Client: A phenylalanine forms the very tip of my target, a bacterial nucleoid-associated protein. How does my 93-residue minibinder meet it?

Target: MFDKIKELNELRKQAKKMQDMLKEEVIVVEKGNVKVKIRGDMEVEWVELDGEQRKDLAQAFNAAIKESQKVAAQKMRGQMGDFKIPGF

Starting binder: MSDDDEERRRRRRRFELKLARIALELLKSELRRLSKRRSSDSFSGAGETAYEVYREVMKRYIRRFESAIDSGNVEEAAALALVALARAFNIKI

Backbone model:
């Protein structure tokens, strides 16, 4: 019992370090009049259209990505059977 | 107690490998779905660019994931897996 908790805490610490690293990674793509900045953790930071920042577009993109991830998670949950990850 | 430690290490490795396989399947399945998507009713050019960027980030993530597996760094692969699953299930680590 305690051994599993200790091992899980070690994994969570490693995952937190990885998560923090991914948040610092950025990708900027420019195509025509659209420019998008997204972090390595898949969060859109901003969208520019014709050189103008559009918060509404950034919010819409993040919502769409989140919804896409939910669909993938729901399908994966069906494939996992009774495999459980503490906290999930 | 070194025998108990070795058995614990083997159980942890099996859990980490299973976690990694699940997360990698999730990421690859989502990337395939995104690669088949065509811009239709979204924000025209802006929507198309956003999906390109998302796909690129996913490809980079998968490459890092596979590199960890290929180098035998199962602990790193498990960490990458947990980050991906936490994001997909909207859970904080």
């Amino acid at each position: 019992m305690f051994d599993k908790i200790k091992e899980l805490n070690e994994l969570r610490k490693q995952a937190k370090k990885m998560q923090d690293m991914l948040k610092e990674e950025v990708i900027v793509v420019e195509k025509g009049n659209v420019k998008v900045k997204i972090r390595g953790d898949m969060e859109v930071e901003w969208v520019e259209l014709d050189g103008e920042q559009r918060k509404d577009l950034a919010q819409a993109f993040n919502a769409a990505i989140k919804e896409s991830q939910k669909v993938a998670a729901q399908k994966m949950r069906g494939q996992m059977g009774d495999f459980k990850i503490p906290g999930f | 107690m070194s025998d108990d430690d070795e058995e614990r290490r083997r159980r942890r490795r099996r859990f980490e490998l299973k976690l990694a396989r699940i997360a990698l399947e999730l990421l690859k399945s989502e990337l395939r779905r995104l690669s088949k998507r065509r811009s239709s009713d979204s924000f025209s050019g802006a929507g198309e660019t956003a999906y390109e960027v998302y796909r690129e980030v996913m490809k980079r993530y998968i490459r890092r994931f596979e590199s960890a597996i290929d180098s035998g760094n199962v602990e790193e692969a498990a960490a990458l897996a947990l980050v991906a699953l936490a994001r997909a299930f909207n859970i904080k680590i």

Consultant: That is target F88, surrounded by binder L82, L85, A86 and F89 from helix 3 and I91 from the tail. Helix 1 covers target M76 and F83, while helix 2 lies along the target's strands. All structures and effects here are predicted by modelling, with no experimental test.

Client: What do E30Q in helix 1 and A79Q in helix 3 do?

Consultant: They are predicted to stabilize the complex, and this mutant becomes the running best. Q30 keeps the hydrogen bond to target S68 and adds contact with Q69. Q79 reaches beyond target Q14 and A15 to M18. Broader packing may explain the gain, though neither swap is isolated.

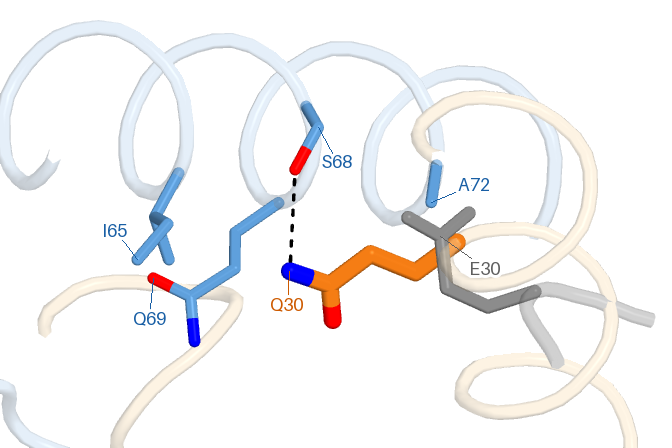
E30Q, old side chain gray and new orange, with target S68 and Q69 in blue. Only one of the repeated predictions is pictured each time, with dashes for its possible hydrogen bonds; the text follows the consensus of the predictions, so the two can differ.

Client: And T49Q in helix 2 with A88N in helix 3?

Consultant: Computed binding hardly moves, so the running best stays. Q49 rests against target K31 and V34 as threonine does. N88 meets target Q69 more fully, but binder L26 loses target A73.

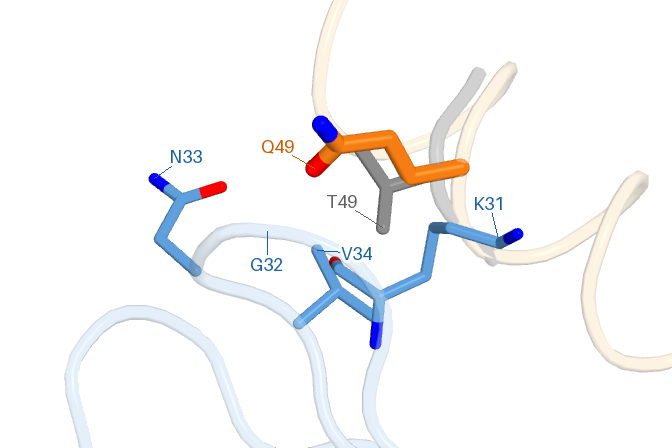
T49Q beside target K31 and V34.

Client: What about R37H in a loop and Y61L in helix 2?

Consultant: They are predicted to be tolerated, without gain, and are not kept. H37 gives up arginine's contact with target A64. Leucine still touches target M42, suggesting that this contact needs no aromatic ring.

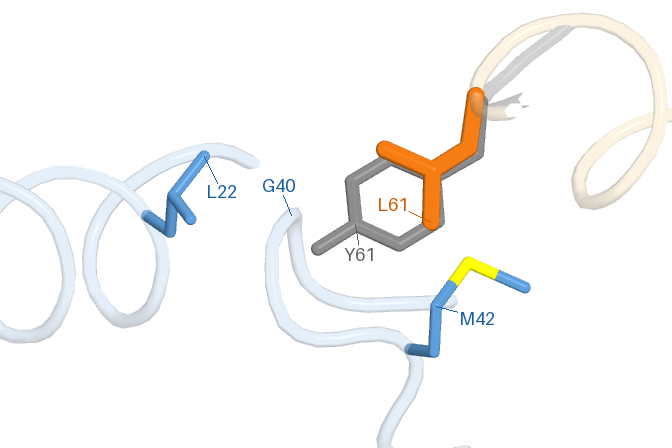
Y61L near target L22 and M42.

Client: A86V and I91V, both beside target F88?

Consultant: Computed binding goes down sharply, and both are dropped. The valines still touch target F88, but binder Q30 loses its hydrogen bond to target S68, and binder Q79 loses target A15. Reshaping this cluster may disturb the fit elsewhere.

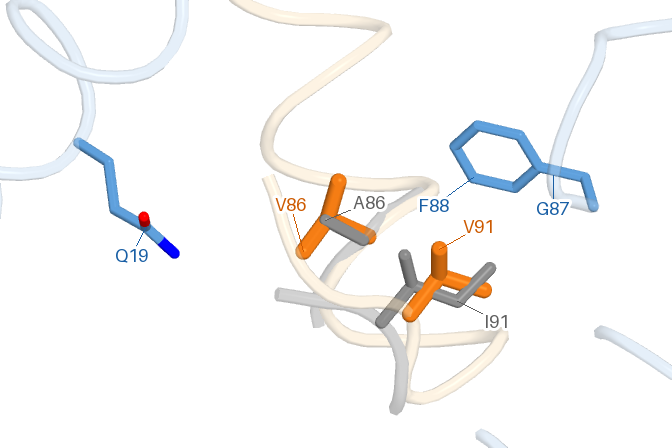
A86V and I91V with target G87 and F88.

Client: How about I22V in helix 1 and Y54F in helix 2?

Consultant: This mutant is expected to hurt badly and is discarded. V22 retains target M76 and F83. Lacking the hydroxyl, F54 cannot hydrogen-bond to the backbone of target M42, and it trades packing against target M42, V44 and F61 for I38. That bond plausibly positions the ring, although the smaller valine may also cost something.

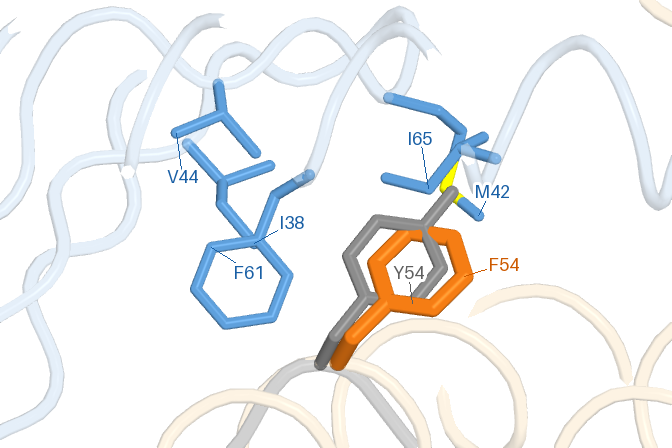
Y54F among target I38, M42, V44, F61 and I65.

Client: L82R and F89L, in helix 3?

Consultant: They are predicted to destabilize the complex severely, so neither stays. In the running best, L82 contacts target L11, R12, A15 and F88, while F89 contacts target A73, R77 and F88. The mutant cannot be placed reliably, so a charge intruding on this largely nonpolar patch is only a possible cause.

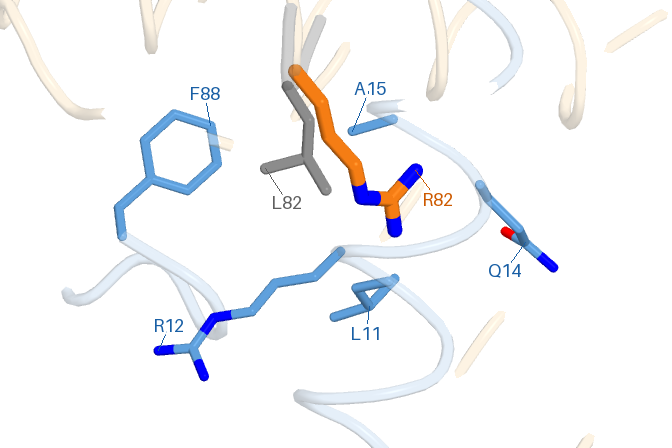
L82R with target L11, R12, A15 and F88.

Client: What happens with E52R in helix 2 and V83E in helix 3?

Consultant: Computed binding falls steeply, and the pair is rejected. No dependable arrangement emerges. E52 normally forms a salt bridge with target K31, and V83 nestles against target A15, M18 and Q19. Charge repulsion and a buried carboxylate could each contribute.

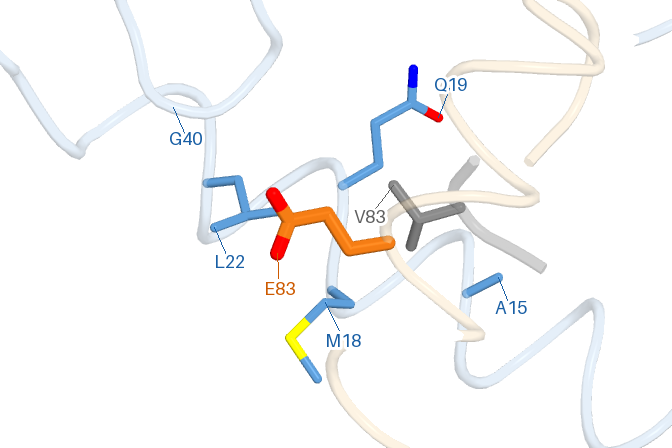
V83E with target A15, M18 and Q19.

Client: F15L in helix 1, together with Q79E?

Consultant: The predicted effect is neutral, leaving the running best unchanged. L15 preserves contact with target L8 and F83, and E79, shaped much like glutamine, preserves target Q14, A15 and M18.

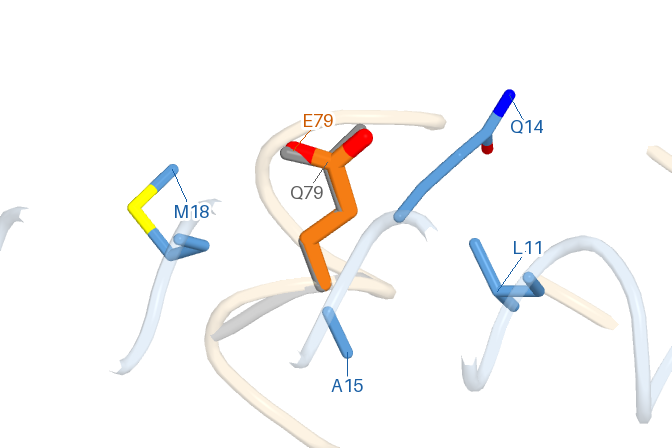
Q79E beside target Q14, A15 and M18.

Client: And K18M in helix 1 with A86K?

Consultant: That is predicted to be highly damaging and is set aside. K18 originally touches target F83, and A86 target F88; the new contacts are too uncertain to read. A long, charged lysine may not fit where alanine sits, but the effects cannot be separated.

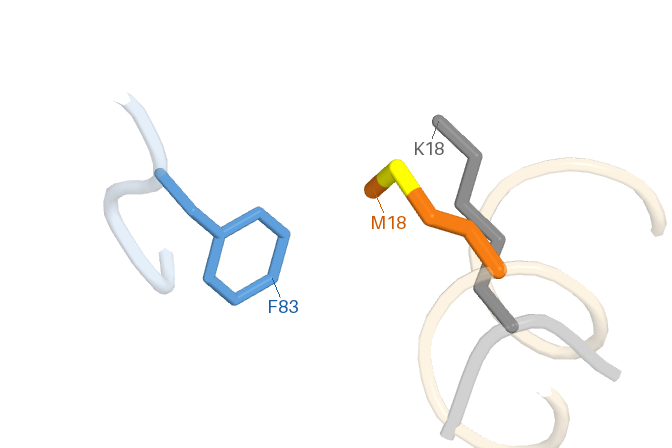
K18M next to target F83.

Client: What of F15M with I93L, at the binder's end?

Consultant: Computed binding goes down, so neither is adopted. M15 keeps target F83 but loses L8, and L93 loses target R12. The hydrogen bond to target S68 also disappears. Thinner packing at both ends may be responsible.

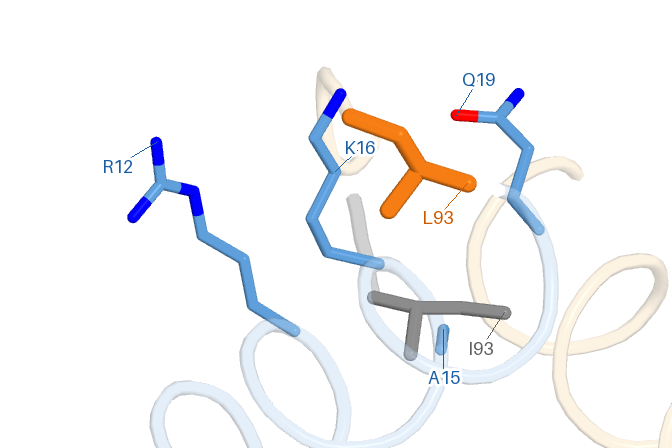
I93L near target R12, A15, K16 and Q19, with the old binder overlaid on the new pose.

Client: T49D and F65L, both in helix 2?

Consultant: These are predicted to be advantageous, giving a new running best. Their own contacts don't explain why: D49 still touches target K31 and V34, and binder position 65 has no lasting target contact before or after. Elsewhere, binder L19 gains target F83 and binder Y61 gains target L22, while some other contacts lapse.

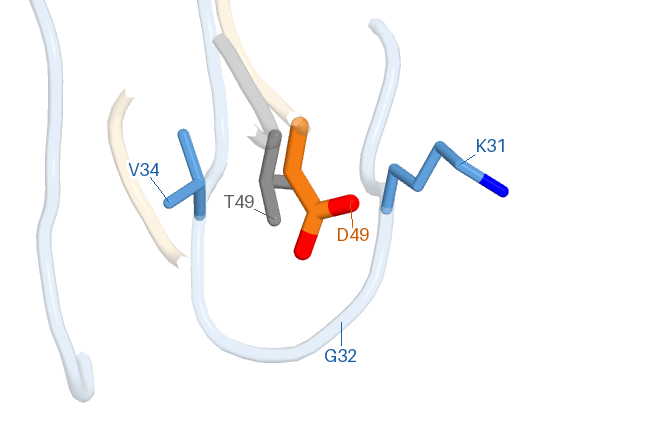
T49D beside target K31 and V34.

Client: From there, S29A in helix 1 and K92E in the tail?

Consultant: Computed binding stays level, and neither is carried forward. Both positions seem peripheral: alanine loses serine's glancing contact with target A72, and residue 92 only grazes target R12 with either charge.

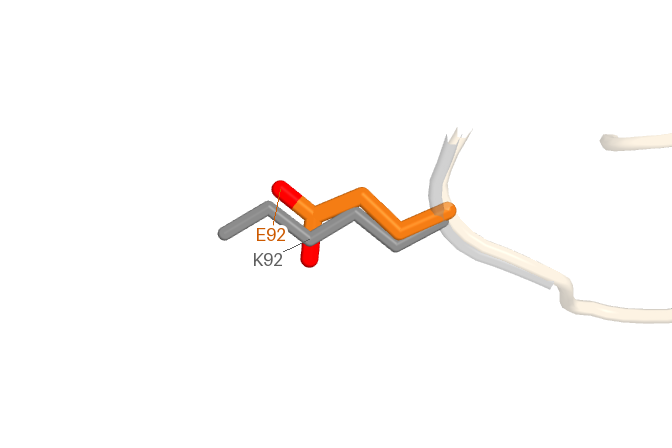
K92E, with no target residue close enough to draw.

Client: R8E in helix 1, plus Y61F?

Consultant: The pair is predicted to be tolerated, but the running best stands. E8 loses arginine's salt bridge to target D3 and sits near the similarly charged target E7. The new phenylalanine keeps target M42 but not L22. Those lost contacts appear dispensable.

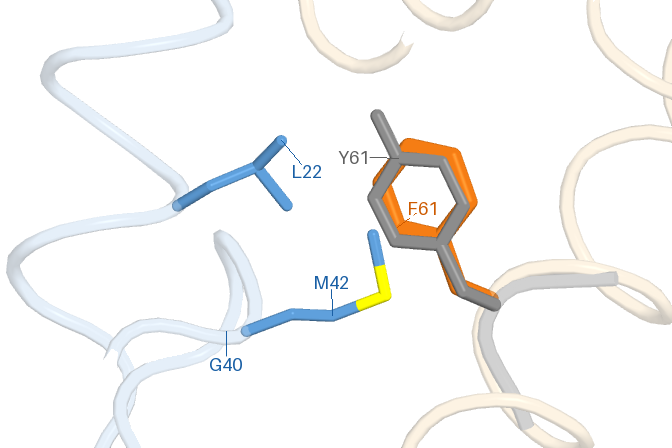
Y61F near target L22 and M42.

Client: How do D49N and, in helix 3, R87K fare?

Consultant: They are expected neither to help nor to hurt, and are not retained. Lysine keeps the salt bridge to target E43 but loses arginine's hydrogen bonds to the backbone of D41 and M42. N49 adds one to the backbone of target K31, possibly compensating.

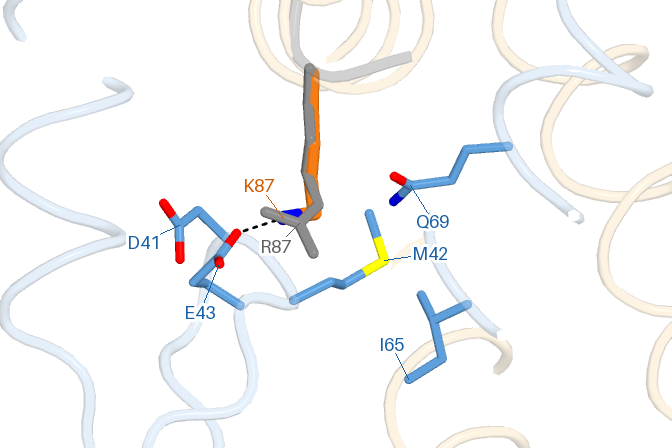
R87K with target D41, M42, E43 and Q69.

Client: Suppose Y61F comes with L26N in helix 1?

Consultant: That mutant is predicted to destabilize the complex and is dropped. L26 spans target A72, A73 and M76, whereas asparagine reaches only M76. The phenylalanine again loses target L22. Since Y61F is tolerated alongside R8E, the likelier cause is a polar side chain on leucine's nonpolar patch.

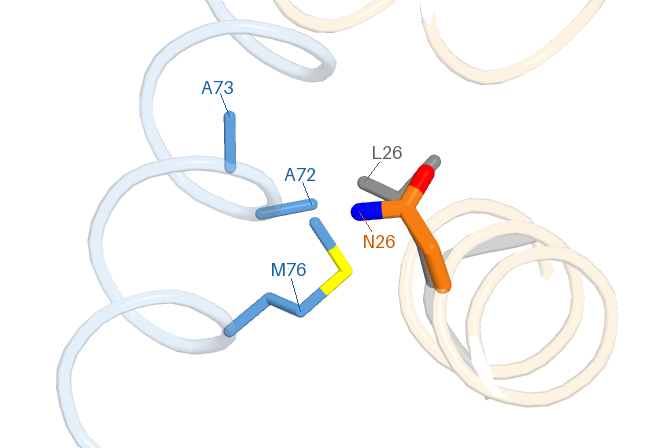
L26N against target A72, A73 and M76.

Client: L19V in helix 1, with V83I?

Consultant: Computed binding goes down a long way, so both are rejected. The binder shifts: V19 loses target F83 and I85 and merely brushes L11, while I83 keeps target M18 and L22 but loses Q19. Both remain hydrophobic, so size or shape probably matters at one or both sites.

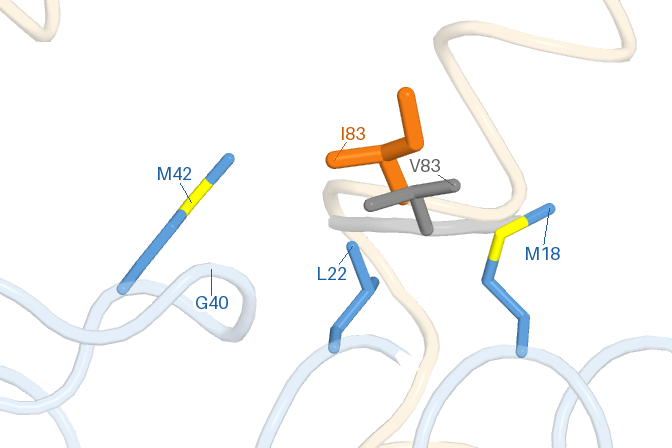
V83I near target M18 and L22, with the old binder superimposed on the new pose.

Client: And R8V with K18Q?

Consultant: Computed binding is essentially unchanged, and the running best remains. V8 exchanges target D3 and E7 for M1, while binder R12 gains a salt bridge to target E7. Q18 still lies against target F83, which suggests that contact needs no charge.

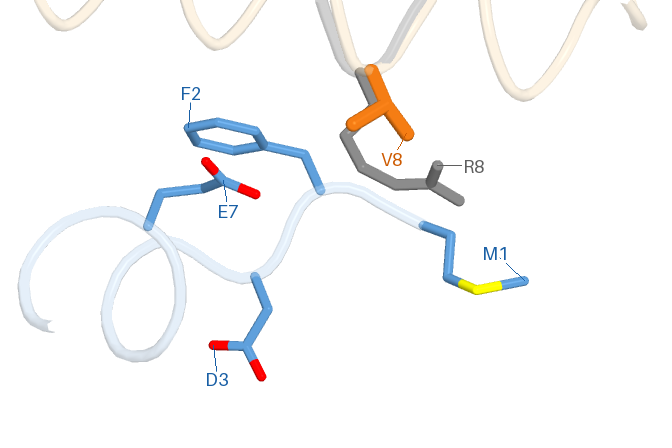
R8V with target M1, D3 and E7.

Client: Which design is best overall?

Consultant: The one carrying E30Q, T49D, F65L and A79Q, whose computed binding is far above the start's: MSDDDEERRRRRRRFELKLARIALELLKSQLRRLSKRRSSDSFSGAGEDAYEVYREVMKRYIRRLESAIDSGNVEEAAQLALVALARAFNIKI

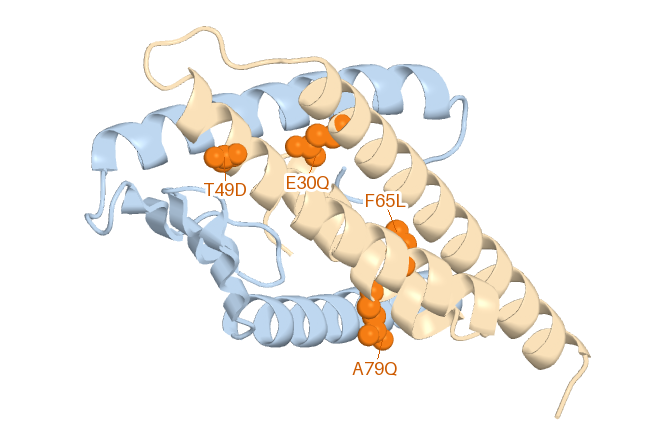
The final complex, target pale blue and binder pale orange, with side chains changed from the start as orange spheres.

Client: So what does this target want from a binder?

Consultant: The predictions favor closely fitted nonpolar side chains: binder L82, a small A86, F89 and I91 around target F88; binder V83 against target M18; and binder L19, I22 and L26 along the target stretch from A72 to I85. They also favor tyrosine at binder 54, bonded to the backbone of target M42, glutamines at binder 30 and 79, and D49 paired with L65.

Binder positions 8, 29, 37, 61 and 92 appear more forgiving. Because the swaps come in pairs, individual blame is tentative, but the predictions argue against charges at binder 82, 83 or 86, a polar residue at 26, removing the Y54 hydroxyl, and even modest resizing within the main hydrophobic clusters.